# Mutations in a minibinder against an Archangiaceae immunity protein

The target is an Immunity protein 52 domain-containing protein from Archangiaceae.

Target sequence: MTTPVLVNVLKAMVLAWDPVFGVVASDELRWALRPERDPRGFAGWLTYVARARGDVPPLPPPVRAEQVEDKGSVMVLAPERLSASNPEHLALGRRVQEALDAKGLLRPVLS

Starting binder sequence: MSRRERRLLALAAELIAEGDDPDDIAIRNFPRRGDRPTVVEIRVAELREALRRGAEAALDLLAHGAIRPVRSPDDQYRR

Predicted structure:
């Protein structure tokens, strides 16, 4: 499908809004990766972290990272849509999420 | 129109052309504006529909749509 198109839409929104964090995911994936009351970000199919938050650590295959000018990095967790119904996708999301959490990159926007 | 807005329109047109599923995907950006963080949220289905209406509707959605304050830490990533 649409991974390259959605990567480019997310990049365009990053340039327009200059966010600290961005994510592309279904609601089902969001709910599967973070408990309802956890204020931290989650590792969605496409995940953007601003450079000001810190550097993105090495991440496991098949995760790829792309720069958005000098603003930050978009992480593409898989070349296909990440689905909450796929156990391999959930395991990948949790691993990426743990790596980003360890660096504080998913800390709540409010804090 | 800015270069970035023109680029967004071209990309969104490709999204319509691909025309496949999933209507529940959301694109969320968390800029810090004012006293509280906000979220800019656009659903893929909303963007497709705005593009069918025209370039002005799509740009309006991308610029001004779906901006909501985050009400509490527990609500930061909720719908």
């Amino acid at each position: 499908m649409t991974t390259p198109v959605l990567v480019n839409v997310l990049k365009a929104m990053v340039l327009a809004w200059d966010p600290v964090f961005g994510v592309v995911a279904s609601d089902e994936l969001r709910w599967a990766l973070r408990p309802e009351r956890d204020p931290r970000g989650f590792a969605g199919w496409l995940t953007y972290v601003a450079r000001a938050r810190g550097d993105v650590p090495p991440l496991p295959p098949p995760v790829r990272a792309e720069q958005v000018e000098d603003k930050g990095s978009v992480m593409v967790l898989a070349p296909e849509r990440l689905s909450a119904s796929n156990p391999e996708h959930l395991a990948l999301g949790r691993r990426v999420q743990e790596a980003l959490d360890a660096k504080g990159l998913l800390r709540p926007v409010l804090s | 129109m800015s270069r970035r807005e023109r680029r967004l329109l071209a990309l969104a047109a490709e999204l319509i052309a691909e025309g496949d599923d999933p209507d529940d995907i959301a694109i969320r950006n968390f800029p810090r504006r004012g006293d509280r963080p906000t979220v800019v949220e656009i659903r893929v289905a909303e963007l497709r529909e705005a593009l069918r209406r025209g370039a002005e509707a799509a740009l309006d959605l991308l610029a001004h749509g779906a901006i909501r304050p985050v009400r509490s830490p527990d609500d930061q990533y909720r719908r």

All structures and effects on binding described here are computed predictions, not measured results.

## Arg33Asp

Consider Arg33Asp, which tends to leave predicted binding alone. The binder's loop arginine only grazes target Trp17, and aspartate makes no lasting contact, so the charge reversal seems to have little to disturb. The starting design remains the template, the best design so far, from which each variant is made.

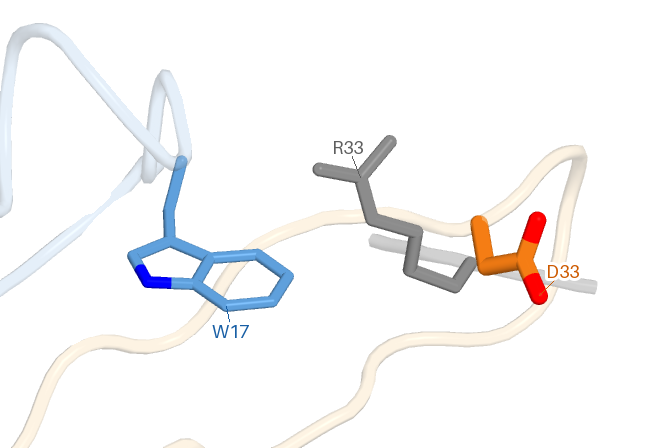
Arg33Asp beside target Trp17, with the old side chain in gray, the new one in orange and the target in blue. Only one of the repeated predictions is pictured each time, with dashes for its possible hydrogen bonds; the discussion ignores those that don't recur across predictions.

## Arg32Gln

Set against the template, the Arg32Gln variant is indistinguishable in predicted binding. Both loop residues rest against target Val20, and glutamine adds a hydrogen bond to the backbone of target Val109. That bond brings no evident net benefit, and arginine stays.

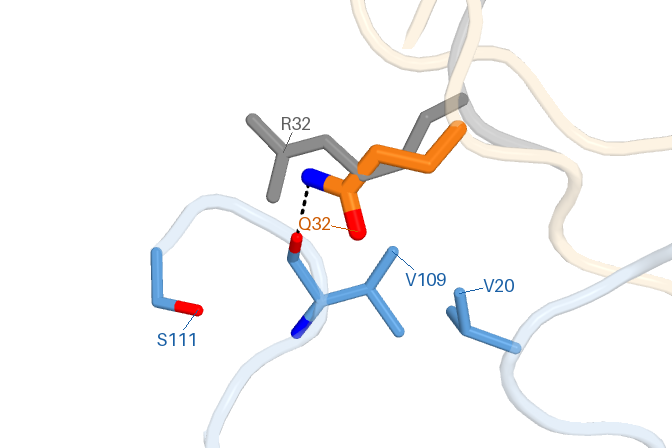
Arg32Gln with target Val20, Val109 and Ser111.

## Pro22Ile

As a variant of the template, Pro22Ile is predicted to be a stronger binder. This loop position trades contact with target Arg81 for target Thr2. Binder Leu15 now reaches target Leu6, while binder Glu18 and Asp21 gain hydrogen bonds to target Met1 and Arg81, respectively. Removing the rigid proline may let the loop and first helix settle more closely. The variant becomes the template.

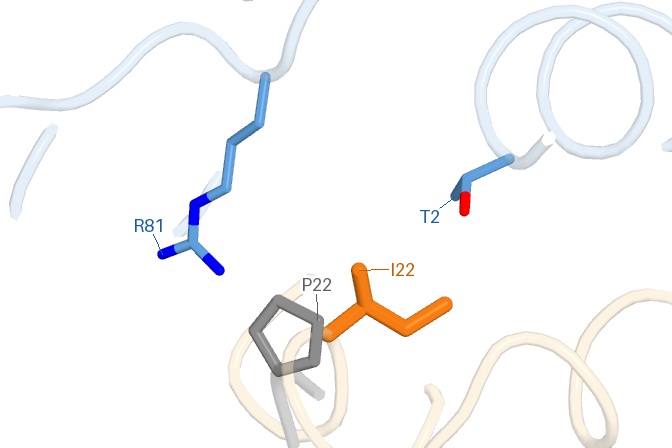
Pro22Ile with target Thr2 and Arg81.

## Tyr77Leu

Should Tyr77Leu be made, recognition of the target is expected to continue unaltered. In the binder's C-terminal loop, tyrosine lies against target Phe21, Pro39, Arg40 and Gly41. Leucine touches target Asp38 and Pro39 and keeps the backbone hydrogen bond to target Arg30, suggesting that a ring is dispensable in this template. Tyrosine is retained.

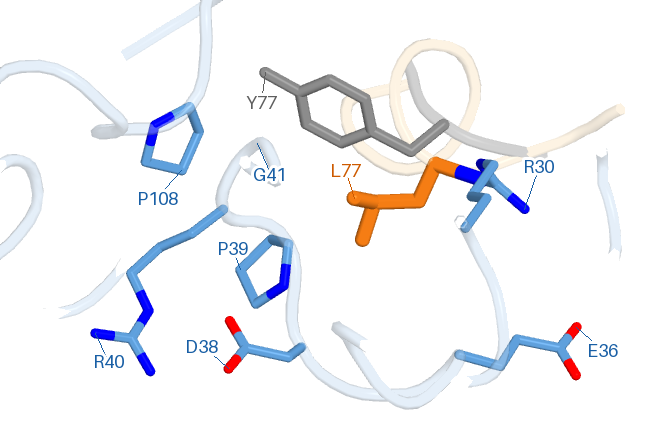
Tyr77Leu with target Arg30, Asp38, Pro39, Arg40 and Gly41.

## Gln76Leu

For the Gln76Leu variant, the computed result is a gain in binding over the template. Glutamine touches target Pro108 and Val109 and hydrogen-bonds to the latter's backbone, whereas leucine sits on target Pro39. The neighboring binder Tyr77 moves from that proline to target Arg30, Trp31 and Phe42. Leucine plausibly suits the nonpolar proline ring, and the mutation is carried forward.

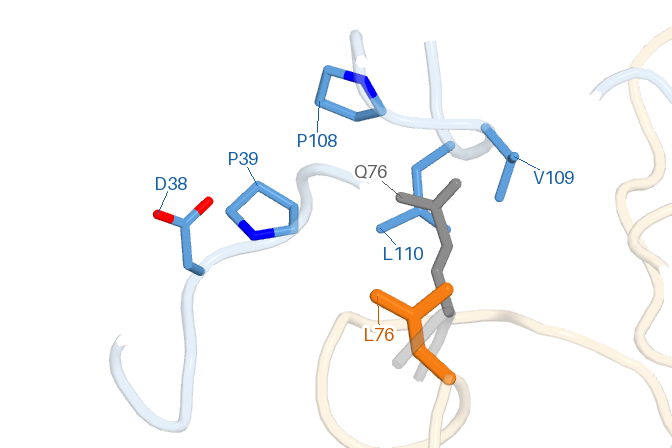
Gln76Leu with target Pro39, Pro108 and Val109.

## Glu14Arg/Asn29Val

The Glu14Arg/Asn29Val variant's modelled affinity stays level with the template. Helix position 14 touches target Val5 with either charge. In the binder's first strand, valine gives up asparagine's hydrogen bond to the target Val14 backbone, keeps target Met13 and Pro19, and adds target Trp17. These changes may offset one another, and neither mutation is kept.

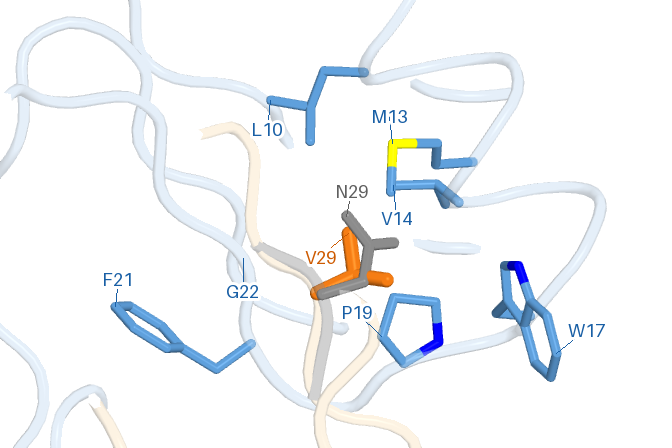
Asn29Val with target Met13, Val14, Trp17 and Pro19.

## Ile25Ala

Consider Ile25Ala, which is predicted to worsen binding greatly. Just before the binder's first strand, isoleucine nestles against target Ala25, Ser26 and Trp45. With alanine, the binder cannot be placed reliably on the target. The larger hydrophobic side chain probably acts as an anchor, and it is retained.

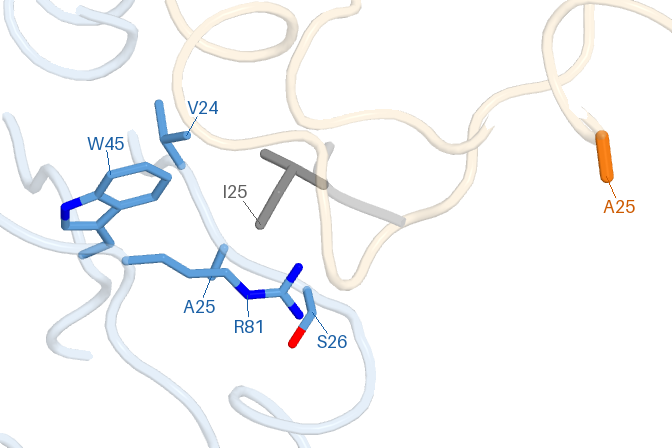
Ile25Ala overlaid on the template's pose, with target Ala25, Ser26 and Trp45.

## Leu15Asn

Set against the template, the Leu15Asn variant is inferior in predicted binding. From the binder's first helix, leucine covers target Val5, Leu6 and Val9, of which asparagine keeps only Val5. Binder Leu11 and Glu14 also lose contacts. A polar amide appears ill suited to this hydrophobic face, and leucine stays.

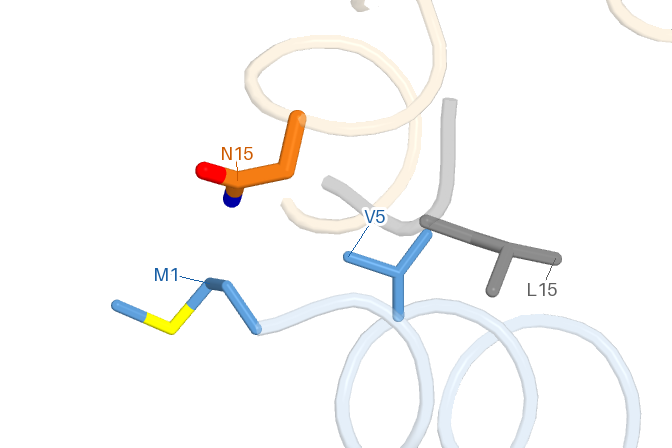
Leu15Asn with target Met1 and Val5, the old binder overlaid on the new pose.

## Arg28Leu

As a variant of the template, Arg28Leu is predicted to bind equally well. This strand position loses its salt bridge to target Asp27 but keeps its backbone hydrogen bond to target Val23, against which leucine also packs. The new packing may compensate for the lost charge pair. The template is unchanged.

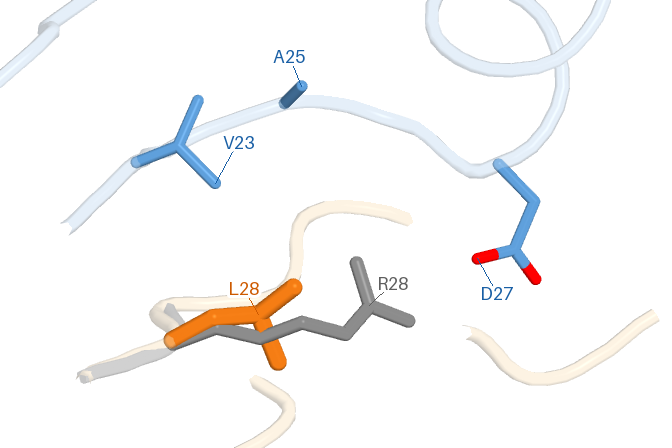
Arg28Leu with target Val23, Ala25 and Asp27.

## Tyr77Gln

Should Tyr77Gln be made, recognition of the target is expected to deteriorate. Tyrosine here contacts target Arg30, Trp31 and Phe42, while glutamine only brushes target Asp38 and Pro39. Binder Val70 and Pro73 also lose target Leu110. Since leucine is tolerated in an earlier template, hydrophobic bulk seems to matter more than aromaticity. The mutation is dropped.

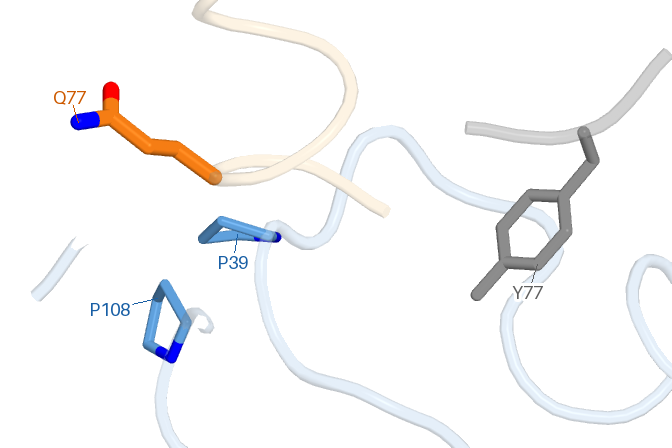
Tyr77Gln with target Pro39 and Pro108, the old binder overlaid on the new pose.

## Asp21Glu

For the Asp21Glu variant, the computed result is a large loss of binding relative to the template. The loop aspartate hydrogen-bonds through its backbone to target Arg81, and the variant has no dependable bound arrangement. A backbone contact does not explain why one extra methylene costs so much. Aspartate is kept.

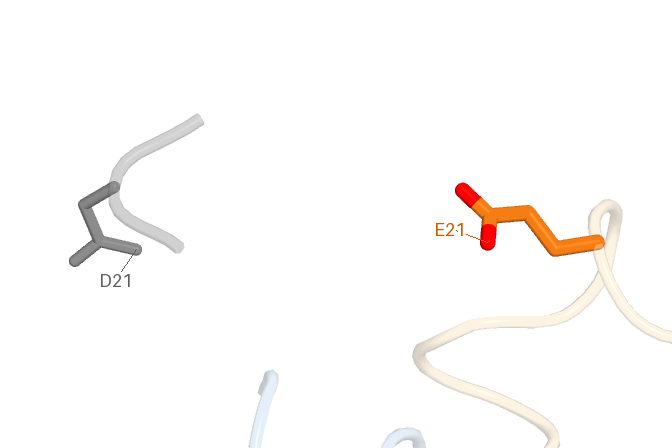
Asp21Glu overlaid on the template's pose, with no target residue near enough to draw.

## Phe30Leu

The Phe30Leu variant's modelled affinity sinks below the template's. Both strand residues pair with the backbone of target Val20 and Phe21 and lie against target Phe21 and Val109, so the contacts alone do not account for the loss. The aromatic ring may fill the space better, and it is retained.

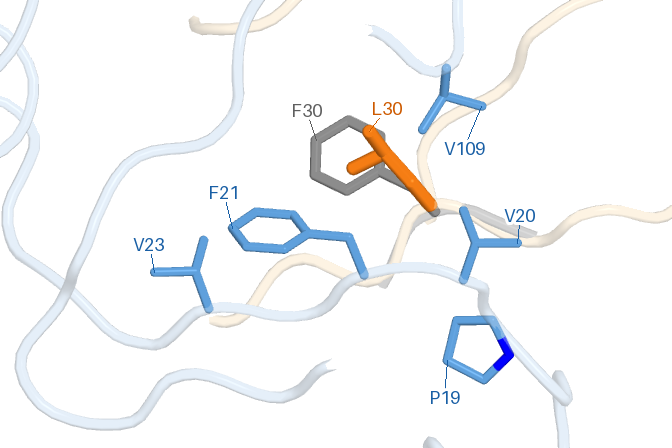
Phe30Leu with target Val20, Phe21 and Val109.

## Arg4Val/Arg79His

Consider Arg4Val/Arg79His, which tends to leave predicted binding as it is. In the first helix, valine packs against target Ala16, which arginine scarcely reaches. At the binder's C-terminus, histidine forfeits a salt bridge to target Glu36 and only skims target Trp31. The effects may be small or may cancel, and neither mutation is adopted.

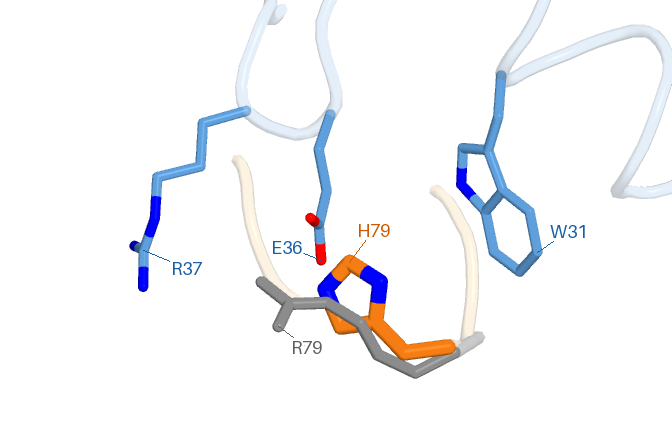
Arg79His with target Trp31, Glu36 and Arg37.

## Ala26Gln/Phe30His

Compared with the template, the Ala26Gln/Phe30His variant shows inferior predicted binding. Both strand positions keep their backbone pairing, and histidine still touches target Phe21 and Val109. Glutamine gains a hydrogen bond to target Asp27, but binder Arg28 loses its salt bridge there and lies near the like-charged target Arg30. A cost from replacing phenylalanine would agree with Phe30Leu, though the two mutations cannot be separated. Both are discarded.

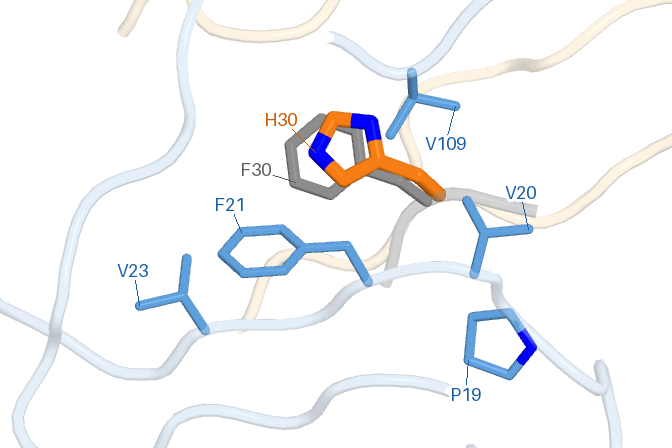
Phe30His with target Val20, Phe21 and Val109.

## Arg4Trp/Glu18Leu

As a variant of the template, Arg4Trp/Glu18Leu is predicted to be a much weaker binder. Tryptophan rests on target Ala16. Farther along the helix, leucine contacts target Val5, Leu6 and Val9 but loses glutamate's hold on target Met1 and Thr2, including a hydrogen bond. The binder shifts, and its Ile25 leaves target Trp45. Either mutation could drive this displacement, and neither is kept.

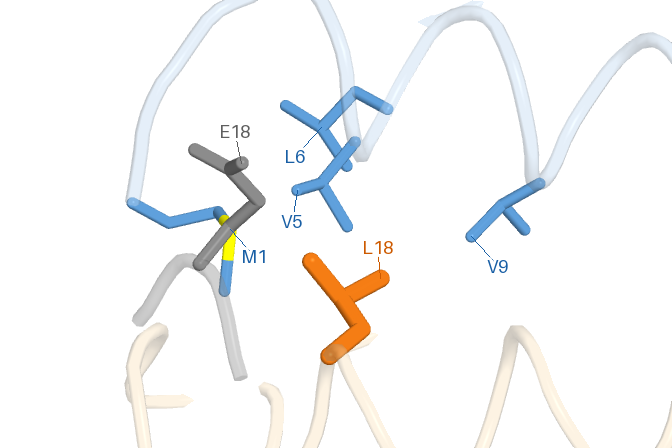
Glu18Leu with target Met1, Val5, Leu6 and Val9, the old binder overlaid on the new pose.

## Glu18Gln/Pro37Val

Should Glu18Gln/Pro37Val be made, recognition of the target is expected to improve. Glutamine removes a charge while preserving the hydrogen bond to the target Met1 backbone and the packing on target Met1, Thr2 and Val5. At loop position 37, valine keeps target Leu110 and adds target Val109. The neutral amide, the wider hydrophobic contact or both may be responsible. The variant becomes the template.

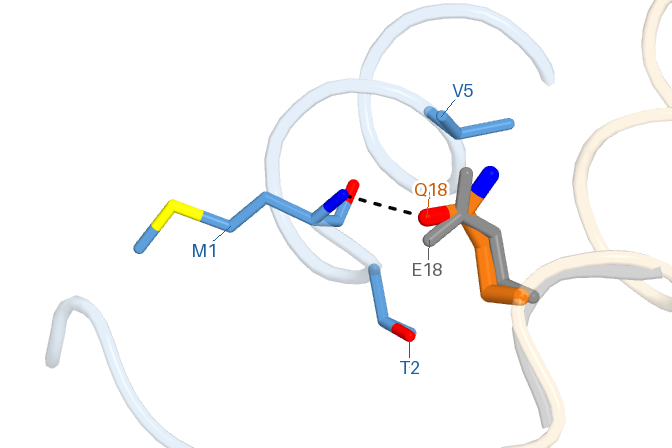
Glu18Gln with target Met1, Thr2 and Val5.

## Pro31Leu

For the Pro31Leu variant, computed binding is at parity with the template. Just after the binder's first strand, proline touches target Trp17, and leucine extends this to target Pro19. The added contact brings no apparent advantage, so proline stays.

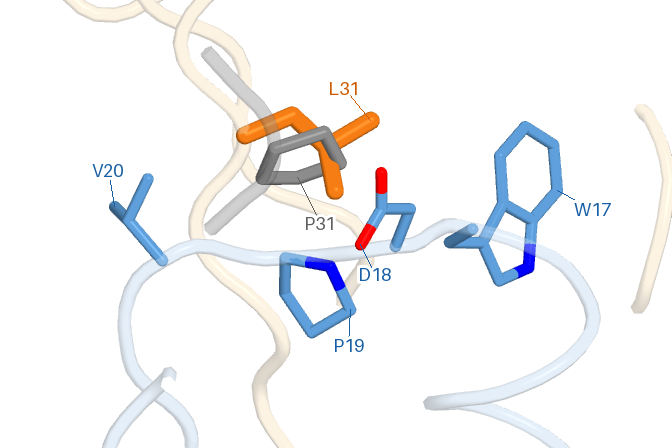
Pro31Leu with target Trp17, Asp18, Pro19 and Val20.

## Leu76Val

The Leu76Val variant's modelled affinity falls below the template's. Valine hardly reaches target Pro39, on which leucine rests, and binder Asp74 loses its salt bridge to target Arg37. Together with Gln76Leu, this suggests that the position needs both length and hydrophobicity. Leucine is retained.

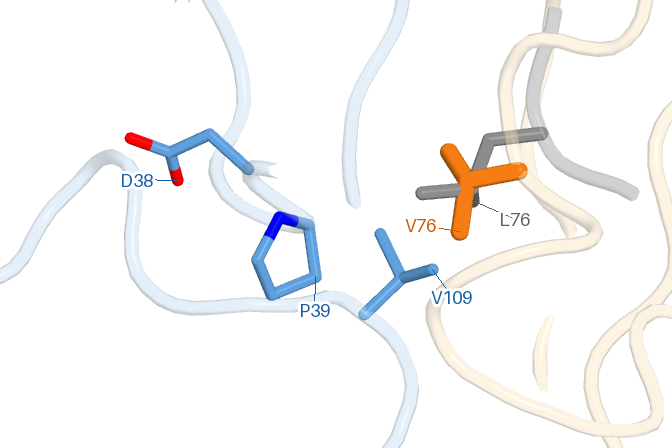
Leu76Val with target Asp38, Pro39 and Val109.

## Ile25Val/Leu62Asp

Consider Ile25Val/Leu62Asp, which tends to worsen predicted binding. Valine keeps target Ala25 but loses target Ser26 and Trp45. In the binder's third helix, aspartate gives up leucine's marginal contact with target Trp17. A weakened anchor would fit the Ile25Ala result, although the new charge may also contribute. The template stands.

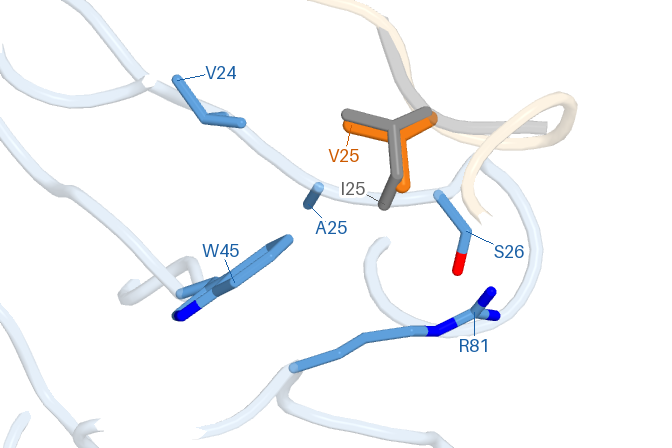
Ile25Val with target Ala25, Ser26 and Trp45.

## Glu18Gln/Pro22Ile/Pro37Val/Gln76Leu

The best design overall carries Glu18Gln/Pro22Ile/Pro37Val/Gln76Leu and is predicted to bind far better than the starting design, with a confidently modelled interface.

Final binder sequence: MSRRERRLLALAAELIAQGDDIDDIAIRNFPRRGDRVTVVEIRVAELREALRRGAEAALDLLAHGAIRPVRSPDDLYRR

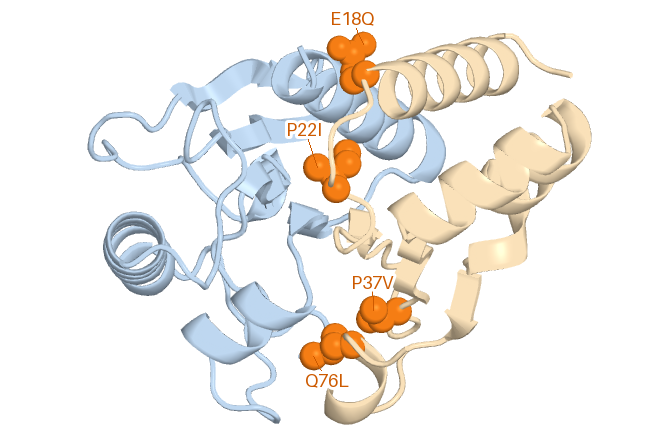
The final complex, with the target in pale blue, the binder in pale orange and the mutated side chains as orange spheres.

The predictions favor a binder whose first strand pairs, through the backbone of residues 26, 28 and 30, with the target strand from Val20 to Ala25. Large hydrophobic side chains are preferred at both ends: binder Ile25 against target Trp45, and binder Phe30 against target Phe21 and Val109.

On the first helix, they favor Leu15 over target Val5, Leu6 and Val9, and apparently a side chain at 18 that can hydrogen-bond to target Met1. The following loop does best with Asp21 and Ile22, perhaps for reasons of shape. Binder Val37 meets target Val109 and Leu110, though its benefit is seen only alongside Gln18. Near the binder's C-terminus, the preference is for leucine at 76, on target Pro39, and a bulky, largely nonpolar residue at 77.

The predictions argue against shortening binder residues 25 or 76, replacing Phe30, placing polar amides at 15 or 77, lengthening Asp21, or combining Trp4 with Leu18. Binder positions 28, 31, 32 and 33 tolerate the substitutions tried, and an extra contact alone does not ensure better predicted binding.